The starting design was a 121-residue nanobody (VHH) directed at a COX assembly mitochondrial protein from Zoopagales. It had no reliably modelled position on that target, so no initial contacts could be assigned. All structures described here, and every gain, loss or absence of effect, came from calculation and not from experiment.

Target sequence: MHTLTRQEEEQLLTEFQKRARKHCDPAIKAFADCATGRTVSVIWACRPLQREMNACLKSYGESGELERMKLELLRQKRARAAAASQASTAETRSE

Starting nanobody sequence: EVQLVESGGGLVQPGGSLRLSCAASGRVYDADFLGWFRQAPGKGRELVASITTSYGITYYPDSVEGRFTISRDNAKRMVYLQMNSLRAEDTAVYYCAAVEDDDEYGLITYWGQGTQVTVSS

Co-folded model of the target and the binder:
Amino acid sequence: MHTLTRQEEEQLLTEFQKRARKHCDPAIKAFADCATGRTVSVIWACRPLQREMNACLKSYGESGELERMKLELLRQKRARAAAASQASTAETRSE
Amino acid sequence: EVQLVESGGGLVQPGGSLRLSCAASGRVYDADFLGWFRQAPGKGRELVASITTSYGITYYPDSVEGRFTISRDNAKRMVYLQMNSLRAEDTAVYYCAAVEDDDEYGLITYWGQGTQVTVSS
Repeated sequence: MHTLTRQEEEQLLTEFQKRARKHCDPAIKAFADCATGRTVSVIWACRPLQREMNACLKSYGESGELERMKLELLRQKRARAAAASQASTAETRSE
Repeated sequence: EVQLVESGGGLVQPGGSLRLSCAASGRVYDADFLGWFRQAPGKGRELVASITTSYGITYYPDSVEGRFTISRDNAKRMVYLQMNSLRAEDTAVYYCAAVEDDDEYGLITYWGQGTQVTVSS
């Protein structure tokens, strides 16, 4: 109840990854477009774009978003458990 | 010397699936960016999937979004490409790549030898 299961942690990471991709999509697409059609010249031509993509992703990872998502999921689990306990209590008090 | 080795290519019918594997040796697995490129005959290489070393953030171009999934197994130093709902236009040689930003040499790309994927009726 007060910790995440392995499945919940995987789902959380997956959702975090989707948000990070969406947030950094312009930088990721810029690098991907540069890299497409290149082999040797990726080394030379795309370095600024790769650096911008990495900086965006690193900044997003360091933003604390994953921890905020984890805390929110734990809050929802606690609320669901509390609601179930209140429903059980209400049934007991029924006349 | 050889730092990336692909496997898992083959012949598959349209709508089928294949899983490509890439064994990464040495420090290449720790590069900032790991990815899969493909090259159809007479065309340049096209990035089809990438994954960052930090947080495992993935990218796919629209042409493969929803059909291809990149993943990694850190314990085995493996990178995978799961390809589903394959189409004739996915026929290409698929290359595993690692991209490293070196202060002295700039952006260094390491390539594997490639593995052939053929989608044919």

Residues are numbered sequentially along each chain, without an antibody numbering scheme. Each variant was made from the best design so far and compared with it, and all changes were in the nanobody.

D32G+F33L, in CDR1, was predicted to impair binding. The pair removed a negative charge and replaced an aromatic ring with a smaller aliphatic group. The nanobody's placement was uncertain both before and after, so the loss could not be traced to a contact or to either change.

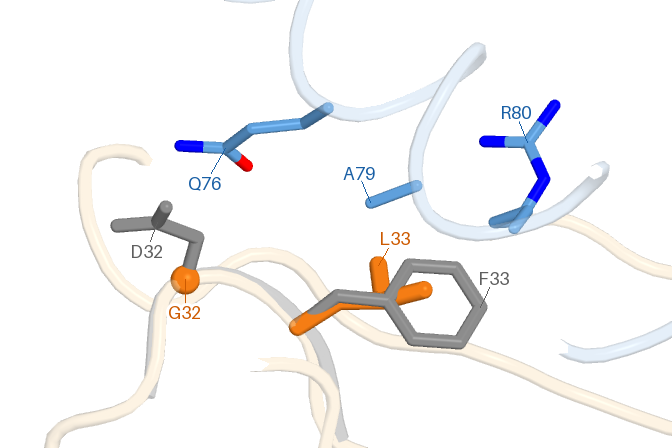
D32G+F33L near target Gln76, Ala79 and Arg80, with the old binder laid onto the new pose; old side chains are gray, new ones orange and target residues blue. These views use one predicted model apiece and draw its polar contacts as dashes; the discussion ignores those that don't recur across predictions.

With Y59T+D103Y, predicted binding was weaker. An aromatic ring was removed from CDR2 and another replaced an acid in CDR3, but no dependable interface emerged to explain the result.

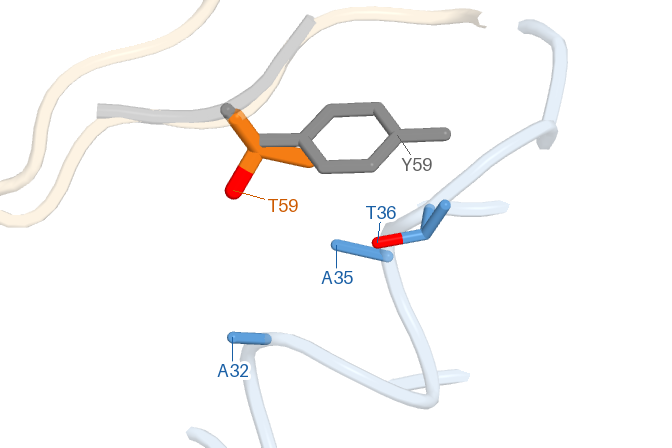
Y59T, with the old binder superposed on the new pose, beside target Ala32, Ala35 and Thr36.

I57Y+L107Y+T109N was computed to be unfavorable. It exchanged aliphatic side chains in CDR2 and CDR3 for bulkier tyrosines and put an amide at position 109. The binding mode stayed unresolved, and the three effects could not be separated.

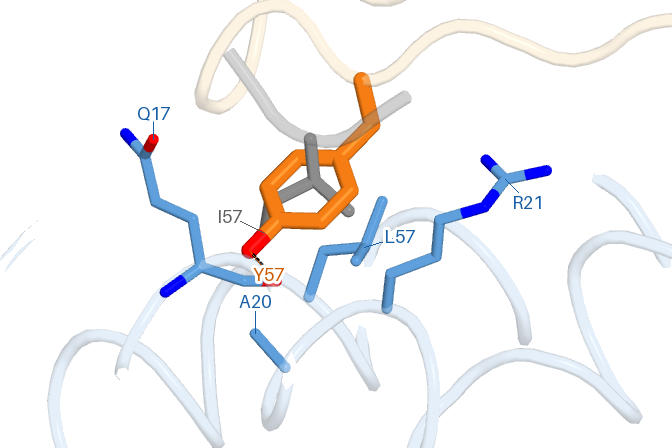
I57Y with target Gln17, Ala20, Arg21 and Leu57.

G56M+D101F was predicted to weaken binding. Both changes added hydrophobic bulk, one in place of a flexible CDR2 glycine and the other at the cost of a CDR3 charge, yet the nanobody still found no defined site.

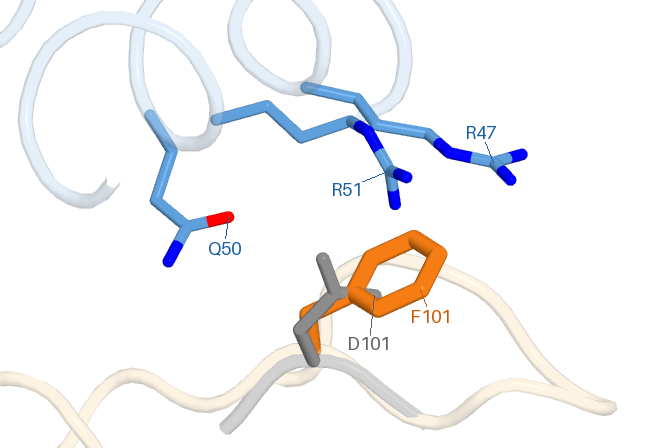
D101F with target Arg47, Gln50 and Arg51.

For Y55Q+L107I, predicted binding was weaker. A CDR2 aromatic became a polar amide, and a CDR3 leucine became its beta-branched isomer. The model was too uncertain to show which mattered.

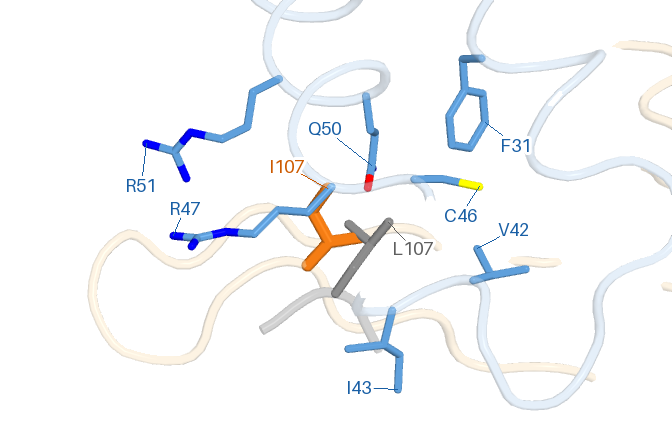
L107I among target residues including Phe31, Ile43, Cys46, Arg47 and Gln50.

I57T+L107F was computed to be unfavorable. It made CDR2 more polar and CDR3 more aromatic, again without giving a trustworthy placement from which to read a cause.

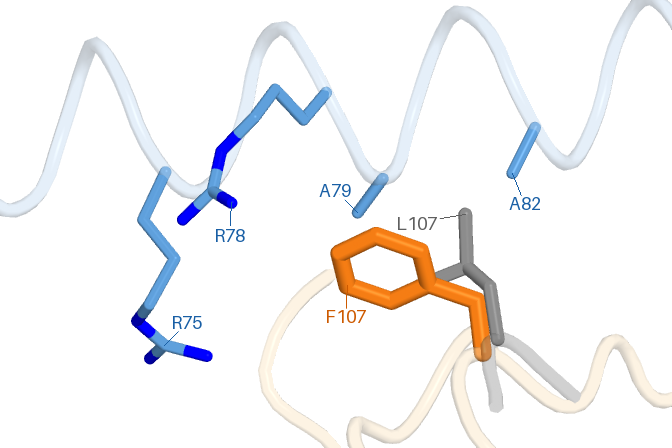
L107F, with the old binder overlaid on the new pose, near target Arg75, Arg78, Ala79 and Ala82.

G56N left predicted binding essentially unchanged. Asparagine can adopt some of the backbone conformations usually reserved for glycine, which may have made it a mild substitution in CDR2. The pose remained undefined, and the starting sequence was still the best design so far.

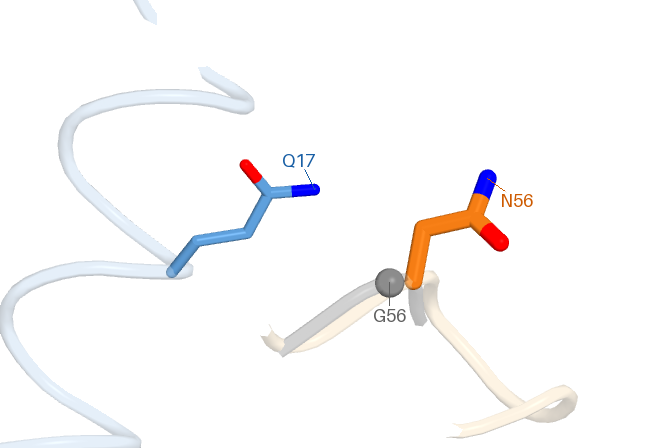
G56N beside target Gln17.

F33W+S54I was predicted to improve binding greatly, and the nanobody now took up a well-defined position. Trp33 in CDR1 packed against target Phe31 and Met53, while Ile54 in CDR2 lay against target Leu57 and Lys58. All four target residues were helical, and they offered a largely nonpolar surface, counting the hydrocarbon stem of the lysine. A larger ring and an aliphatic group in place of a small hydroxyl plausibly covered this surface better, although neither change was tested alone. Both were carried forward.

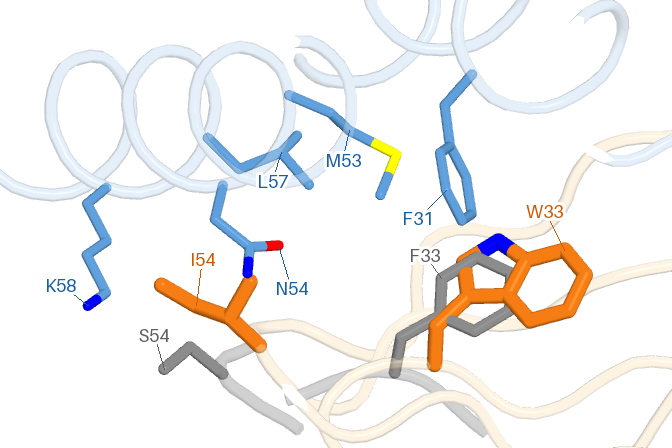
F33W+S54I with target Phe31, Met53, Asn54, Leu57 and Lys58.

T109A was computed to be neutral and was not kept. Threonine and alanine at this CDR3 position both rested against Ile43 in a target loop, suggesting that the threonine hydroxyl and extra methyl group added little.

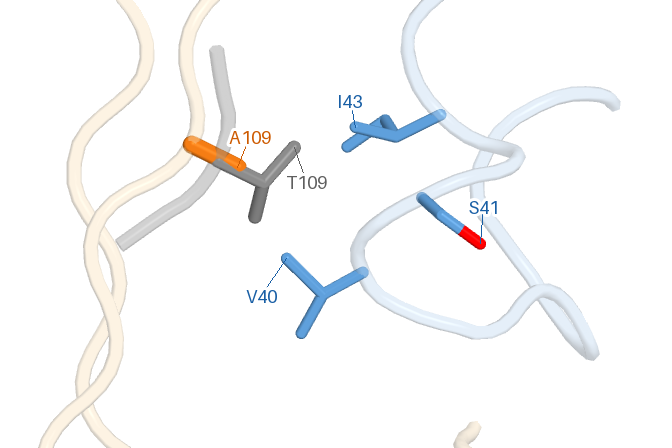
T109A with target Val40, Ser41 and Ile43.

Predicted binding was about the same with G56D. Aspartate, like the glycine it replaced, only grazed target Gln17. This CDR2 position appeared to be peripheral enough to accept a charge without profiting from it, and glycine was retained.

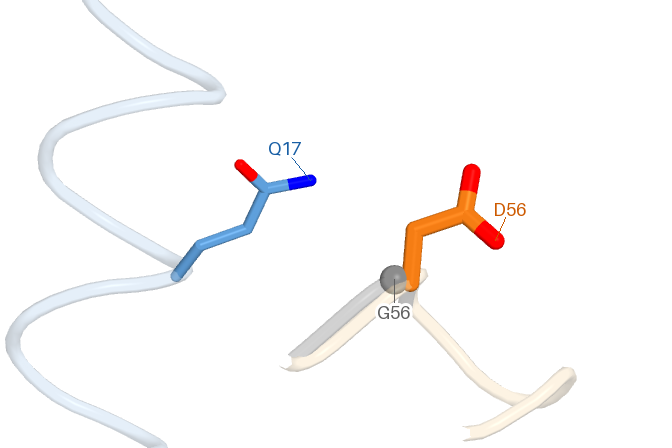
G56D beside target Gln17.

L107D was predicted to impair binding severely. Leu107 in CDR3 had nestled against target Ile43, Cys46, Arg47 and Gln50, whereas aspartate kept only the contact with Arg47. Nanobody Asp101 also lost its salt bridge to that arginine, and the backbone of Asp102 lost its hydrogen bond to it. An acid near an arginine might have seemed a good match, but the leucine probably supplied nonpolar packing that held the neighboring polar contacts in place. The change was discarded.

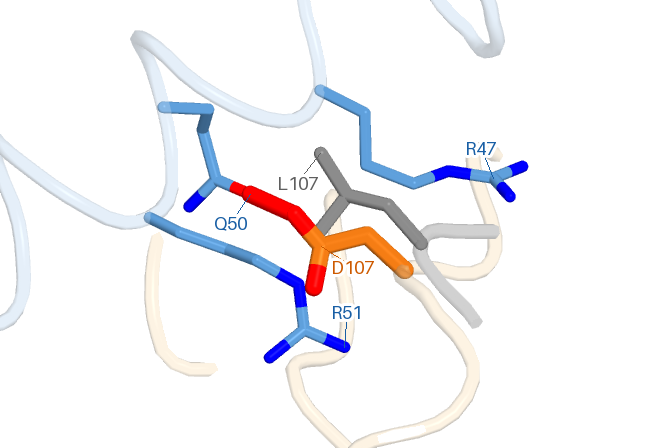
L107D, with the old binder laid onto the new pose, beside target Arg47, Gln50 and Arg51.

D32G, this time on its own, had no appreciable effect on predicted binding. Asp32 in CDR1 had only brushed target Gln50 and Asn54, and glycine made no persistent contact. There was apparently little to lose, and the change was not adopted.

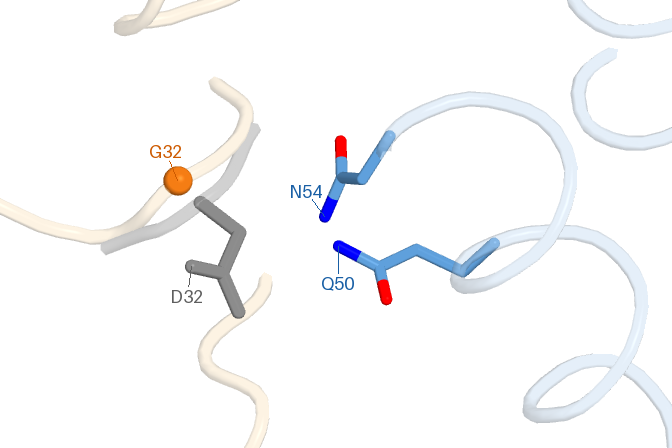
D32G with target Gln50 and Asn54.

G106L+L107S, in CDR3, was computed to be unfavorable. Leu106 packed against target Trp44, where glycine had made only glancing contact with Trp44 and Arg47. Ser107 kept the contact with target Ile43 and hydrogen-bonded to Gln50, but gave up the packing against Cys46 and Arg47. Elsewhere, the nanobody's Tyr105 backbone gained a hydrogen bond to target Arg47, its Trp111 packed against target Thr39 and bonded to that residue's backbone, and its Ile54 lost contact with target Leu57. The new hydrogen bonds apparently did not make up for the lost packing. This agreed with L107D, although a cost from replacing Gly106 could not be excluded. Neither change was kept.

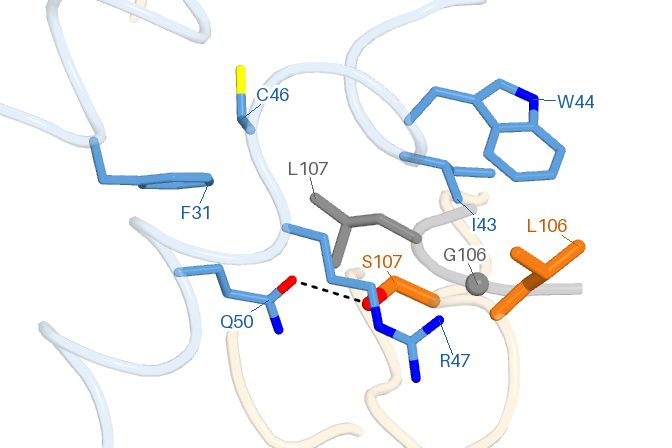
G106L+L107S with target Phe31, Ile43, Trp44, Cys46, Arg47 and Gln50.

With Y55L, predicted binding was stronger, and this variant became the best design so far. Like the tyrosine before it, leucine at this CDR2 position packed against target Phe16, Leu57 and Gly61 and made a backbone hydrogen bond to Gln17. The neighboring nanobody residue Ile54 gained contact with target Asn54. Since position 55 kept the same partners, the contacts explained the gain only in part. A smaller, wholly nonpolar side chain may have let the loop settle more closely against the helices.

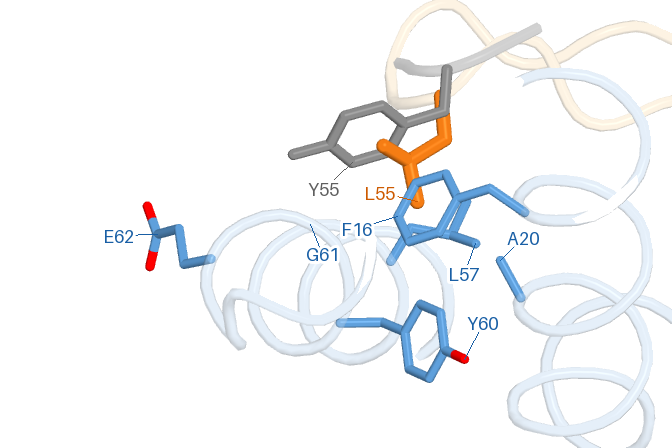
Y55L with target residues including Phe16, Ala20, Leu57, Tyr60 and Gly61.

W33Y+E104D+T109A was computed to be neutral overall. Tyr33 in CDR1 preserved the packing of tryptophan against target Phe31 and Met53. In CDR3, neither acid at position 104 engaged the target consistently, and Ala109 packed against target Ile43, which threonine had only skimmed in the best design so far. Framework Glu46 gained contact with target Thr36, while nanobody Ile54 and Trp111 lost target Lys58 and Ile43, respectively. These small shifts may have offset one another, and the set was not carried forward.

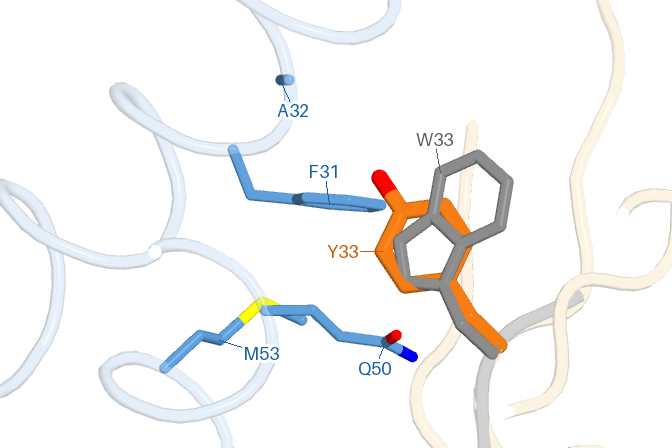
W33Y with target Phe31, Ala32, Gln50 and Met53.

W33Y+I57V+V99I was predicted to improve binding, and all three changes were kept. Tyr33 again lay against target Phe31 and Met53. In CDR2, Ile57 had contacted target Gln17 and Arg21, whereas the shorter valine contacted Arg21 and Leu57. In CDR3, Val99 had scarcely reached target Phe31 and Ile43, whereas the longer isoleucine packed against Phe31. Nanobody Leu55, Tyr59 and Leu107 gained contacts with target Tyr60, Arg21 and Phe31, respectively, while Leu107 lost target Trp44 and Trp111 lost target Val40 and Ile43. The interface appeared to tighten around the target's Phe31 and Leu57 at the expense of contacts near its loop, but no single change could be credited.

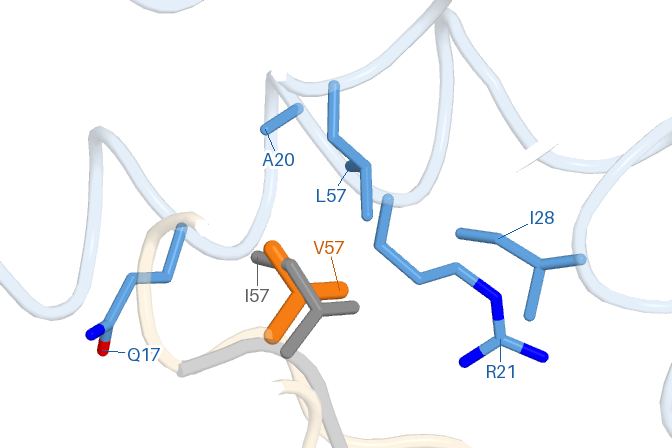
I57V with target Gln17, Ala20, Arg21, Ile28 and Leu57.

This variant, F33Y+S54I+Y55L+I57V+V99I relative to the start, was the best design overall. Its predicted binding was much stronger than that of the starting nanobody, and its interface was modelled with confidence.

Final nanobody sequence: EVQLVESGGGLVQPGGSLRLSCAASGRVYDADYLGWFRQAPGKGRELVASITTILGVTYYPDSVEGRFTISRDNAKRMVYLQMNSLRAEDTAVYYCAAIEDDDEYGLITYWGQGTQVTVSS

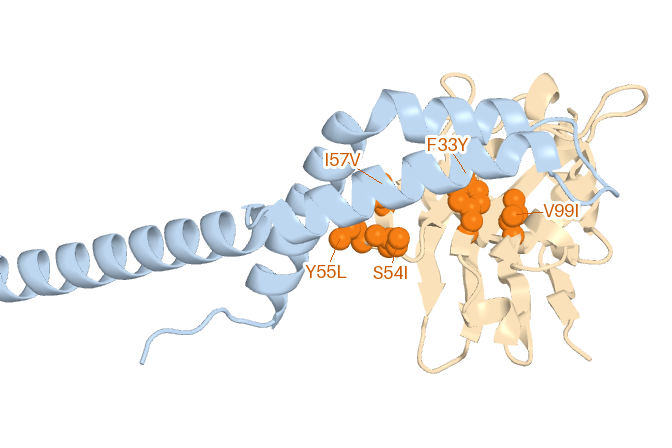
The whole final complex, with the target in pale blue, the nanobody in pale orange and side chains that differ from the start as orange spheres.

Taken together, the predictions favored close nonpolar packing on the target's helices. Target Phe31 and Met53 were best served by an aromatic residue at nanobody position 33, either tryptophan or tyrosine, with Ile99 also reaching Phe31. The surface around target Phe16, Leu57 and Tyr60 suited moderately sized aliphatic groups in CDR2, namely Ile54, Leu55 and Val57, with leucine preferred to tyrosine at 55. Nanobody Thr52 and Tyr59 extended this coverage, the latter across target Arg21, Ile28, Lys29 and Ala32. Leucine was favored at position 107, where it met target Phe31, Ile43, Cys46, Arg47 and Gln50 and formed a main-chain hydrogen bond with Ile43.

Polar and framework contacts bordered this core in the model. Nanobody Asp101 formed salt bridges with target Arg47 and Arg51, and the Asp102 backbone bonded to Arg47, which argued for keeping an acid at 101, although that position was never changed alone. Framework Phe37, Arg45, Glu46 and Leu47 lay along the target from Ala32 into the loop at Thr36 to Thr39, but their preferences were not tested. The predictions offered little reward for the changes tried at nanobody positions 32, 56, 104 and 109. They most clearly disfavored giving up the packing of Leu107 for a small charged or polar side chain, even when that placed an acid beside an arginine or added a hydrogen bond.